Client: My target is a DUF427 domain-containing protein from Aurantimonadaceae: MSLPSDLTFKTEAQSEPVIIRRHDAVIAATKAAVLVHAGEVPVYYVPRADVYEEHLVETEAGPAPIGTGRARFWSVTASGGGVEKAVWMLEDPTGDLESLTGHFGFDPDPFNITVG

My starting nanobody, numbered sequentially, is: QVQLVESGGGPVEAGGSLRLSCAASGRISDNLKMAWFRQAPGKEREFLSVLYRNSGYTSIADSVKGRFTMSRDPAKITVYLQMNGLKPEDTAVYYCAATRSPILFGYDSESAWDDWGQGTQVTVSS

Folding the sequences together gives this model.
């Protein structure tokens, strides 16, 4: 199944430092983020090595938030309140999304994301 | 699971306005996303609007942009659909939907949504 009409995937390397926080906890800190545009809300993807996984608990896999495949999902357990299924990794990204292999994607809603 | 109850539907004259409400209860979280759909007789469900609960981000379908507005009450897990300039073709059952999945696109598909209300009827007379 194709994406909604008029949506395209654009991946873009983010050369500025990116820090992703849940409340006061740093979940990810990277100089190698990839920004994905799928509609109006941009999504950050971070190499696994730059993610503090002690804040993550893996949960049920399911349909990928982007593309047509599946993803593994994690909930965040940081102090100040957790959030379910807010972090994912695409299981077998293809095409324009291949560069996201080995990257965690972050739901833009529950996190504070700073760039620069 | 999230339980959803729509209200505020009813008969209205063409050109009039209605405000629909959708009250959510159950397993509520910061990343809850909510949407309005409608289904006219003999047609498939049509996406109208989505709202991200935490950020307040919203998107409105082109077919109703300028007439319909989605909003929320931050004190309660309630979303609204304000419908202005109503037309007979807006006659439909209006449904509220919710999910915690990180839907970044494809939210106009029924399959993207985990929980649905029973719907509220809007009937616009000419």
């Amino acid at each position: 199944m194709s994406l909604p009409s008029d949506l395209t995937f654009k991946t873009e390397a983010q050369s500025e430092p990116v820090i992703i926080r849940r409340h006061d906890a740093v979940i990810a800190a990277t100089k190698a983020a990839v920004l994905v545009h799928a509609g109006e809300v941009p999504v950050y993807y971070v190499p696994r090595a730059d993610v503090y996984e002690e804040h993550l608990v893996e949960t049920e896999a399911g349909p990928a938030p982007i593309g047509t495949g599946r993803a593994r999902f994690w909930s965040v357990t940081a102090s100040g309140g957790g959030v379910e299924k807010a972090v994912w990794m695409l299981e077998d990204p293809t095409g324009d999304l291949e560069s996201l292999t080995g990257h965690f994607g972050f739901d833009p809603d529950p996190f504070n994301i700073t760039v620069g | 699971q999230v339980q959803l109850v729509e209200s505020g539907g009813g008969p209205v004259e063409a050109g009039g306005s209605l405000r629909l409400s959708c009250a959510a209860s159950g397993r509520i979280s910061d990343n809850l996303k909510m949407a309005w759909f409608r289904q006219a007789p003999g047609k498939e469900r049509e996406f109208l609007s989505v709202l991200y609960r935490n950020s307040g981000y919203t998107s409105i379908a082109d077919s109703v942009k300028g007439r319909f507005t989605m909003s929320r009450d931050p004190a309660k897990i309630t979303v609204y659909l304000q419908m202005n300039g109503l037309k007979p073709e807006d006659t439909a059952v209006y449904y509220c939907a919710a999910t915690r999945s990180p839907i970044l696109f494809g939210y106009d598909s029924e399959s993207a949504w985990d929980d649905w209300g029973q719907g509220t009827q809007v009937t616009v007379s000419s």

Consultant: Every structure and binding outcome here is computed from modelled complexes, not measured.

Client: What happens with tryptophan in place of Tyr52 in CDR2 and phenylalanine in place of Leu104 in CDR3?

Consultant: The pair is predicted to boost binding, so this variant becomes the incumbent. Position 52 trades the target's Asp109 for Val41. Phe104 keeps leucine's contacts with target Val43, Trp88 and Pro108, adds Ala38, Val41, Pro65 and Ile66, and makes a backbone hydrogen bond with Pro65. The ring may fill this hydrophobic pocket better, but neither edit can be credited alone.

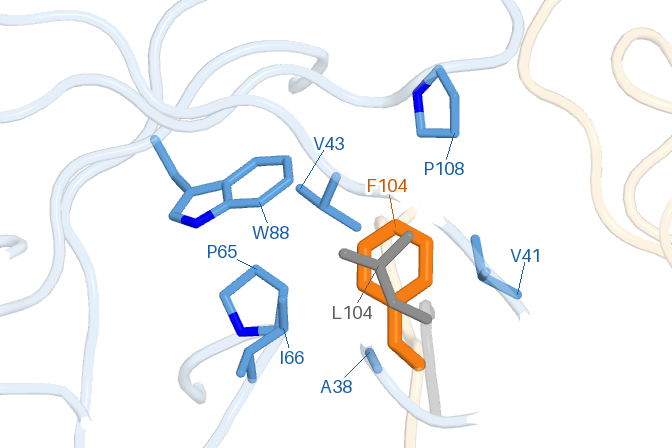
Phenylalanine in place of Leu104 among target Val41, Val43, Pro65 and Trp88, with the old side chain gray, the new orange and target residues blue. Dashes in these pictures mark polar contacts in a single prediction; the text follows the consensus of the predictions, so the two can differ.

Client: And leucine in place of Tyr57 in CDR2?

Consultant: That variant is expected to be a weaker binder than the incumbent. Tyrosine rests against the target's Val41 and Pro42, while leucine, perhaps too short, makes no lasting contact. The binder's Arg53 and Phe104 also lose backbone hydrogen bonds. Tyr57 stays.

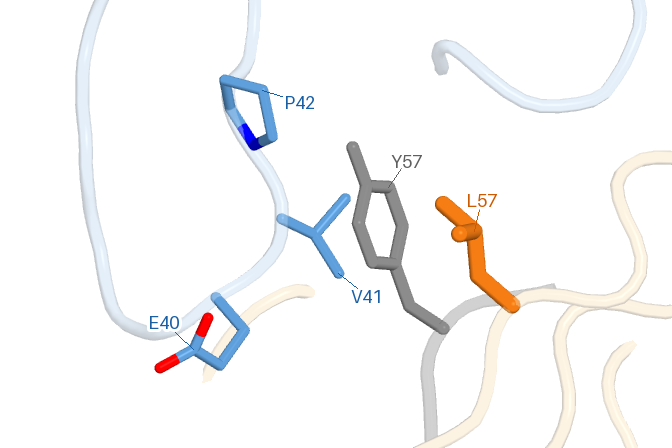
Leucine in place of Tyr57, with target Glu40, Val41 and Pro42.

Client: What about tyrosine in place of Phe105 in CDR3?

Consultant: Predicted binding is about unchanged, so Phe105 remains. Phenylalanine touches the target's Leu7 and Ile66. Tyrosine exchanges Leu7 for Leu3, Phe9 and Gly67, and hydrogen-bonds to the backbone of Gly67 and Thr68. Those bonds may only repay the cost of taking its hydroxyl out of water.

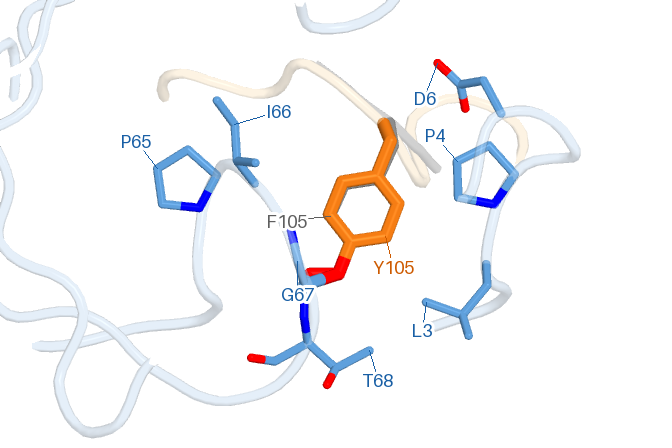
Tyrosine in place of Phe105, with target Leu3, Ile66, Gly67 and Thr68.

Client: Lysine in place of Asn54 in CDR2?

Consultant: This variant is superior by the score and takes over as incumbent. Lysine keeps the packing and its own backbone's hydrogen bond with target Asp109, but loses asparagine's bond to that residue's backbone. Positive charge may suit this acidic loop, although no salt bridge appears.

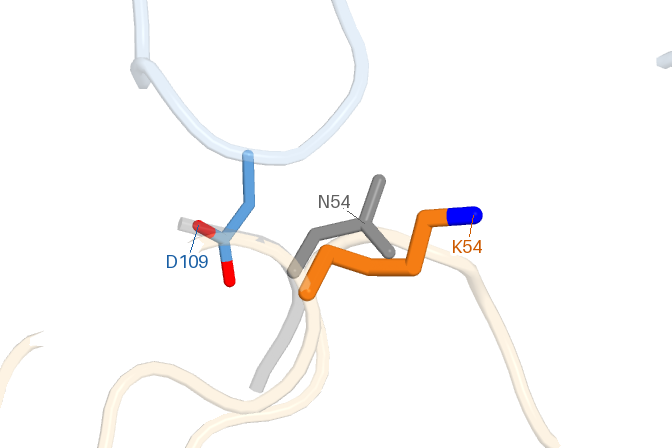
Lysine in place of Asn54, beside target Asp109.

Client: How does arginine in place of Lys33 in CDR1 fare?

Consultant: It is predicted to diminish binding, so Lys33 stays. Lysine forms a salt bridge with the target's Asp107, and arginine bridges to Asp109 as well. The contacts don't explain the loss, though the bulkier group might fit less comfortably.

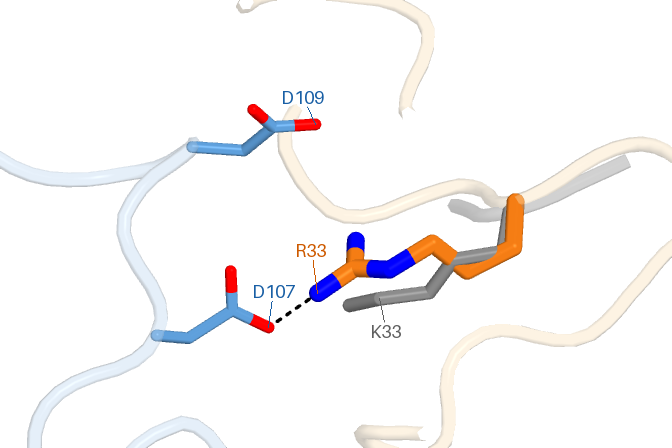
Arginine in place of Lys33, with target Asp107 and Asp109.

Client: Aspartate in place of Ser101 in CDR3?

Consultant: The variant is level with the incumbent by the score and is not adopted. Serine's hydrogen bond to target Lys85 becomes a salt bridge with some packing. Water competes for charged groups, which may cancel the benefit.

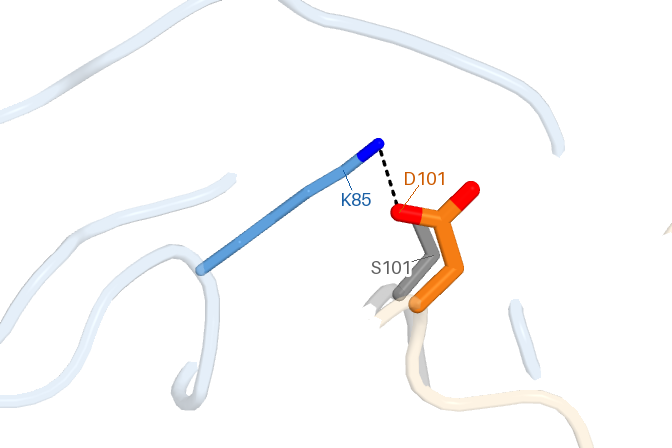
Aspartate in place of Ser101, beside target Lys85.

Client: Valine in place of Ile103, also in CDR3?

Consultant: A weaker binder is expected, and Ile103 is kept. Isoleucine only grazes the target's Pro65, and the shorter valine has no steady contact. So small a difference hardly explains the result; isoleucine may help shape the loop.

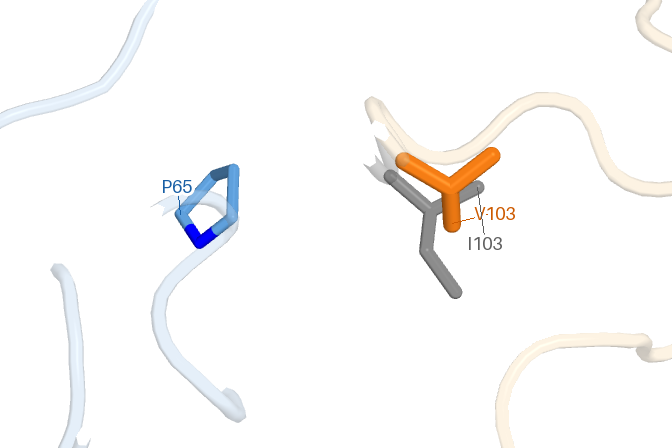
Valine in place of Ile103, near target Pro65.

Client: What does lysine in place of Arg53 in CDR2 do?

Consultant: It makes the variant inferior by the score, so Arg53 remains. Both residues are positive and hydrogen-bond to target Asp109 through their backbone, leaving the difference unexplained.

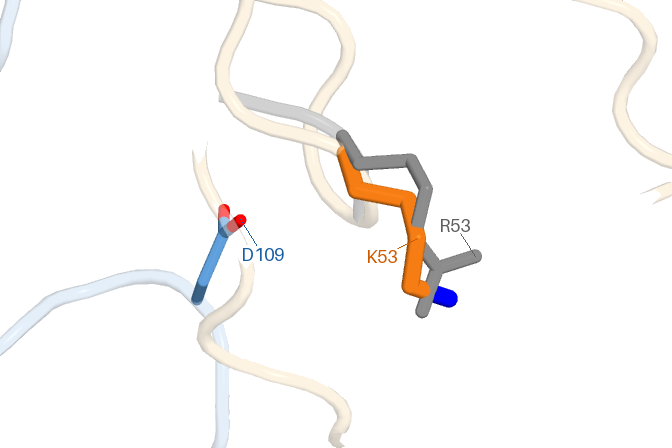
Lysine in place of Arg53, with target Asp109.

Client: And tryptophan in place of the binder's Asp108 in CDR3?

Consultant: That edit is predicted to boost binding and joins the incumbent. Aspartate merely brushes the target's Leu3, whereas tryptophan lies against Leu3 and Leu7, plausibly a better match for these nonpolar side chains. Elsewhere, the binder's Lys33 gains a salt bridge to Asp109 and Lys54 bonds to the backbone of Phe111, while Ser55 loses its bonds to Asp109.

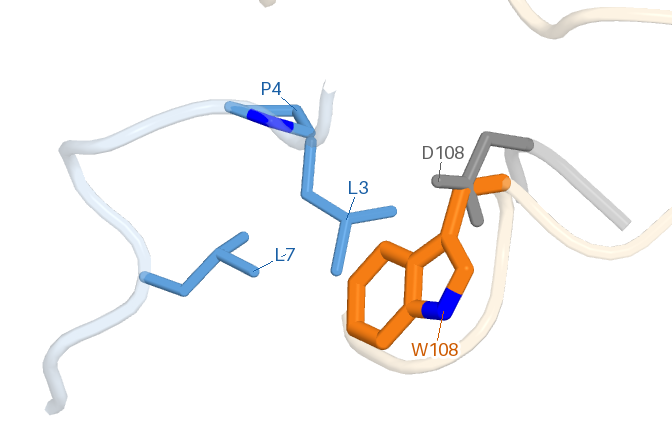
Tryptophan in place of Asp108, with target Leu3, Pro4 and Leu7.

Client: Phenylalanine in place of Lys54 in CDR2?

Consultant: The incumbent stands, as this variant is expected to be a weaker binder. Lysine touches target Pro108 and Asp109 and hydrogen-bonds with Asp109 and Phe111. Phenylalanine retains only the packing against Asp109, again suggesting that this loop prefers a positive, polar partner.

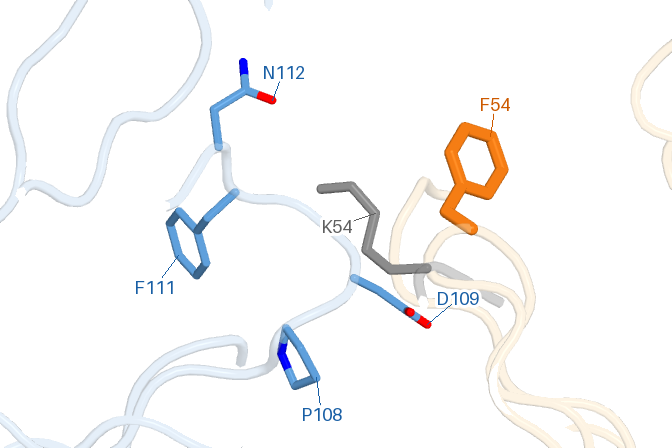
Phenylalanine in place of Lys54, with target Pro108, Asp109 and Phe111.

Client: What about methionine in place of Lys33 in CDR1, together with phenylalanine in place of Tyr107 in CDR3?

Consultant: Together they are predicted to diminish binding sharply, and both are dropped. Methionine loses the salt bridges to target Asp107 and Asp109, with nothing steady replacing them. Either ring at binder position 107 touches target Pro4. The missing charge is the likelier cause, though this variant cannot separate the edits.

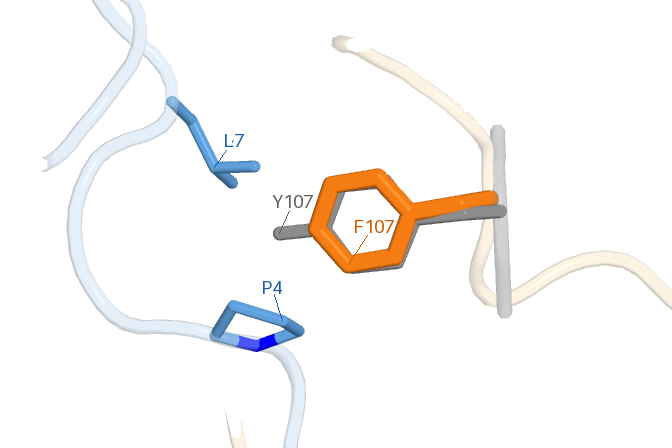
Phenylalanine in place of Tyr107, with target Pro4 and Leu7.

Client: Isoleucine in place of Thr99 in CDR3?

Consultant: By the score it is superior, making it the incumbent. Neither residue contacts the target consistently, and the binder's Ser101 and Phe104 lose touch with target Lys85 and Trp88, respectively. Contacts don't account for the gain; isoleucine might support the loop from within.

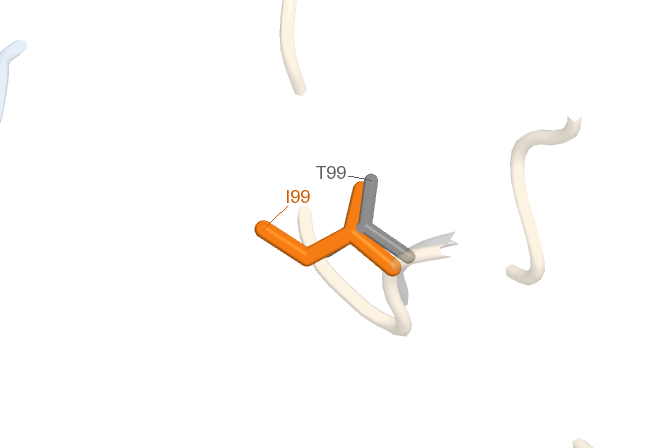
Isoleucine in place of Thr99, with no target residue close enough to draw.

Client: Valine in place of Ser59 in CDR2, plus leucine in place of Trp108 in CDR3?

Consultant: This variant is inferior by the score, so neither edit is kept. Position 59 stays marginal, brushing target Asp6 instead of Pro4. Tryptophan covers target Leu3 and Pro4, but leucine reaches only Pro4. The smaller nonpolar surface could matter, although the valine may contribute.

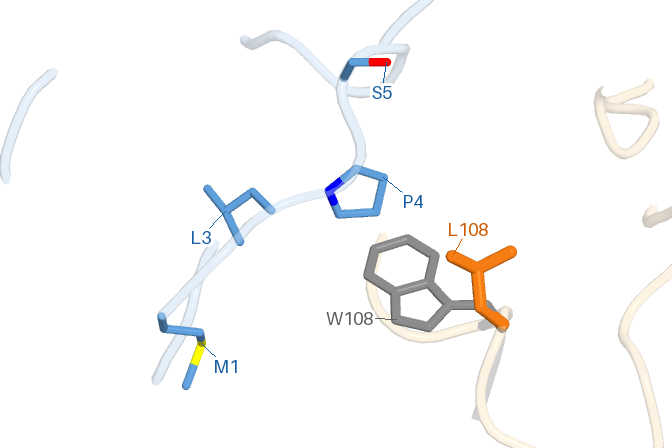
Leucine in place of Trp108, with target Met1, Leu3, Pro4 and Ser5.

Client: Glycine in place of Lys33 in CDR1?

Consultant: A far weaker binder is expected, and Lys33 stays. The variant has no reliable modelled position on the target, so its contacts are unknown. Glycine cannot make lysine's salt bridges to target Asp107 and Asp109, which suggests they anchor the complex.

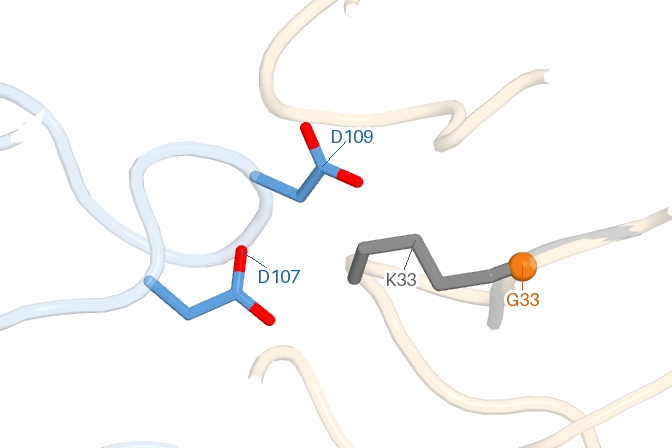
Glycine in place of Lys33, laid onto the earlier design's pose beside target Asp107 and Asp109.

Client: What about tyrosine in place of Phe105 in CDR3 of the present incumbent?

Consultant: Again, predicted binding hardly moves, and phenylalanine stays. Both rings meet target Leu7, Phe9, Ile66, Gly67 and Thr68, with the same backbone hydrogen bond to Pro65. The hydroxyl appears dispensable.

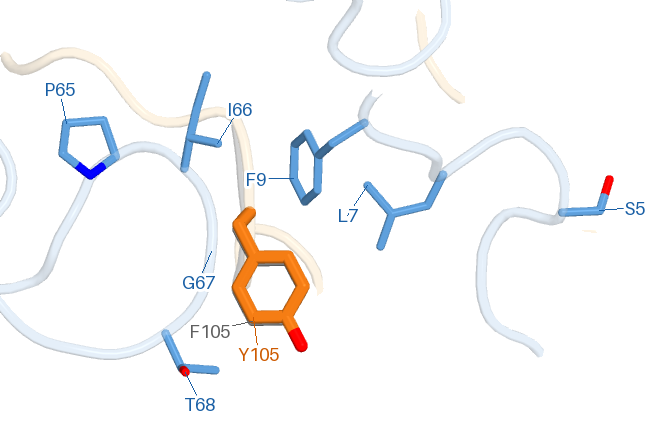
Tyrosine in place of Phe105, with target Leu7, Phe9 and Pro65 through Thr68.

Client: And phenylalanine in place of Tyr107 in CDR3, alone?

Consultant: It roughly ties with the incumbent by the score, so Tyr107 remains. Phenylalanine keeps the contact with target Pro4 and adds Leu7. This tolerance points to methionine at 33 as the cause of the earlier pair's large predicted loss.

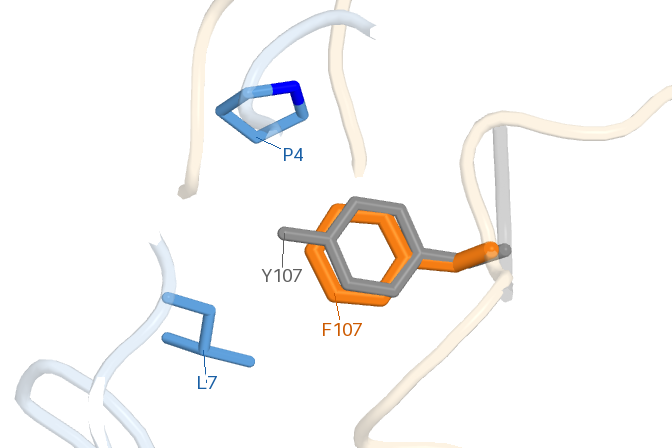
Phenylalanine in place of Tyr107, beside target Pro4 and Leu7.

Client: Which design is best overall?

Consultant: The incumbent carrying Trp52, Lys54, Ile99, Phe104 and Trp108. It is expected to be a far stronger binder than the start, and its interface is modelled with confidence: QVQLVESGGGPVEAGGSLRLSCAASGRISDNLKMAWFRQAPGKEREFLSVLWRKSGYTSIADSVKGRFTMSRDPAKITVYLQMNGLKPEDTAVYYCAAIRSPIFFGYWSESAWDDWGQGTQVTVSS

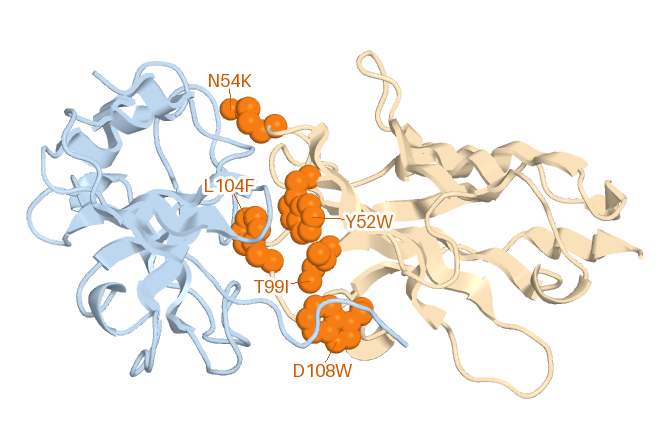
The whole final complex, with the target pale blue, the binder pale orange and side chains that differ from the start as orange spheres.

Client: So what does this target want from a binder?

Consultant: The predictions favor positive charge facing its Asp107 and Asp109: lysine at binder positions 33 and 54, and arginine at 53. They also favor aromatic rings on its nonpolar surfaces: Phe104 in the pocket around Val43 and Pro65, phenylalanine or tyrosine at 105 and 107, Trp108 against Leu3 and Pro4, and Trp52 and Tyr57 by Val41. Trp52 and Phe104 are supported only as a pair. Isoleucine is preferred at 99 and 103, perhaps for loop shape.

The binder's Arg27 and Arg100 bridge to target Glu84, its Asp30 bridges to Arg22, and its Asn31 and Pro102 add packing, though no variant tests these positions.

Above all, the predictions argue against removing the charge at 33. They also disfavor exchanging lysine and arginine at 33 or 53, phenylalanine at 54, and smaller side chains at 57, 103 and possibly 108. Extra polar contacts at 101 or 105 bring no predicted gain.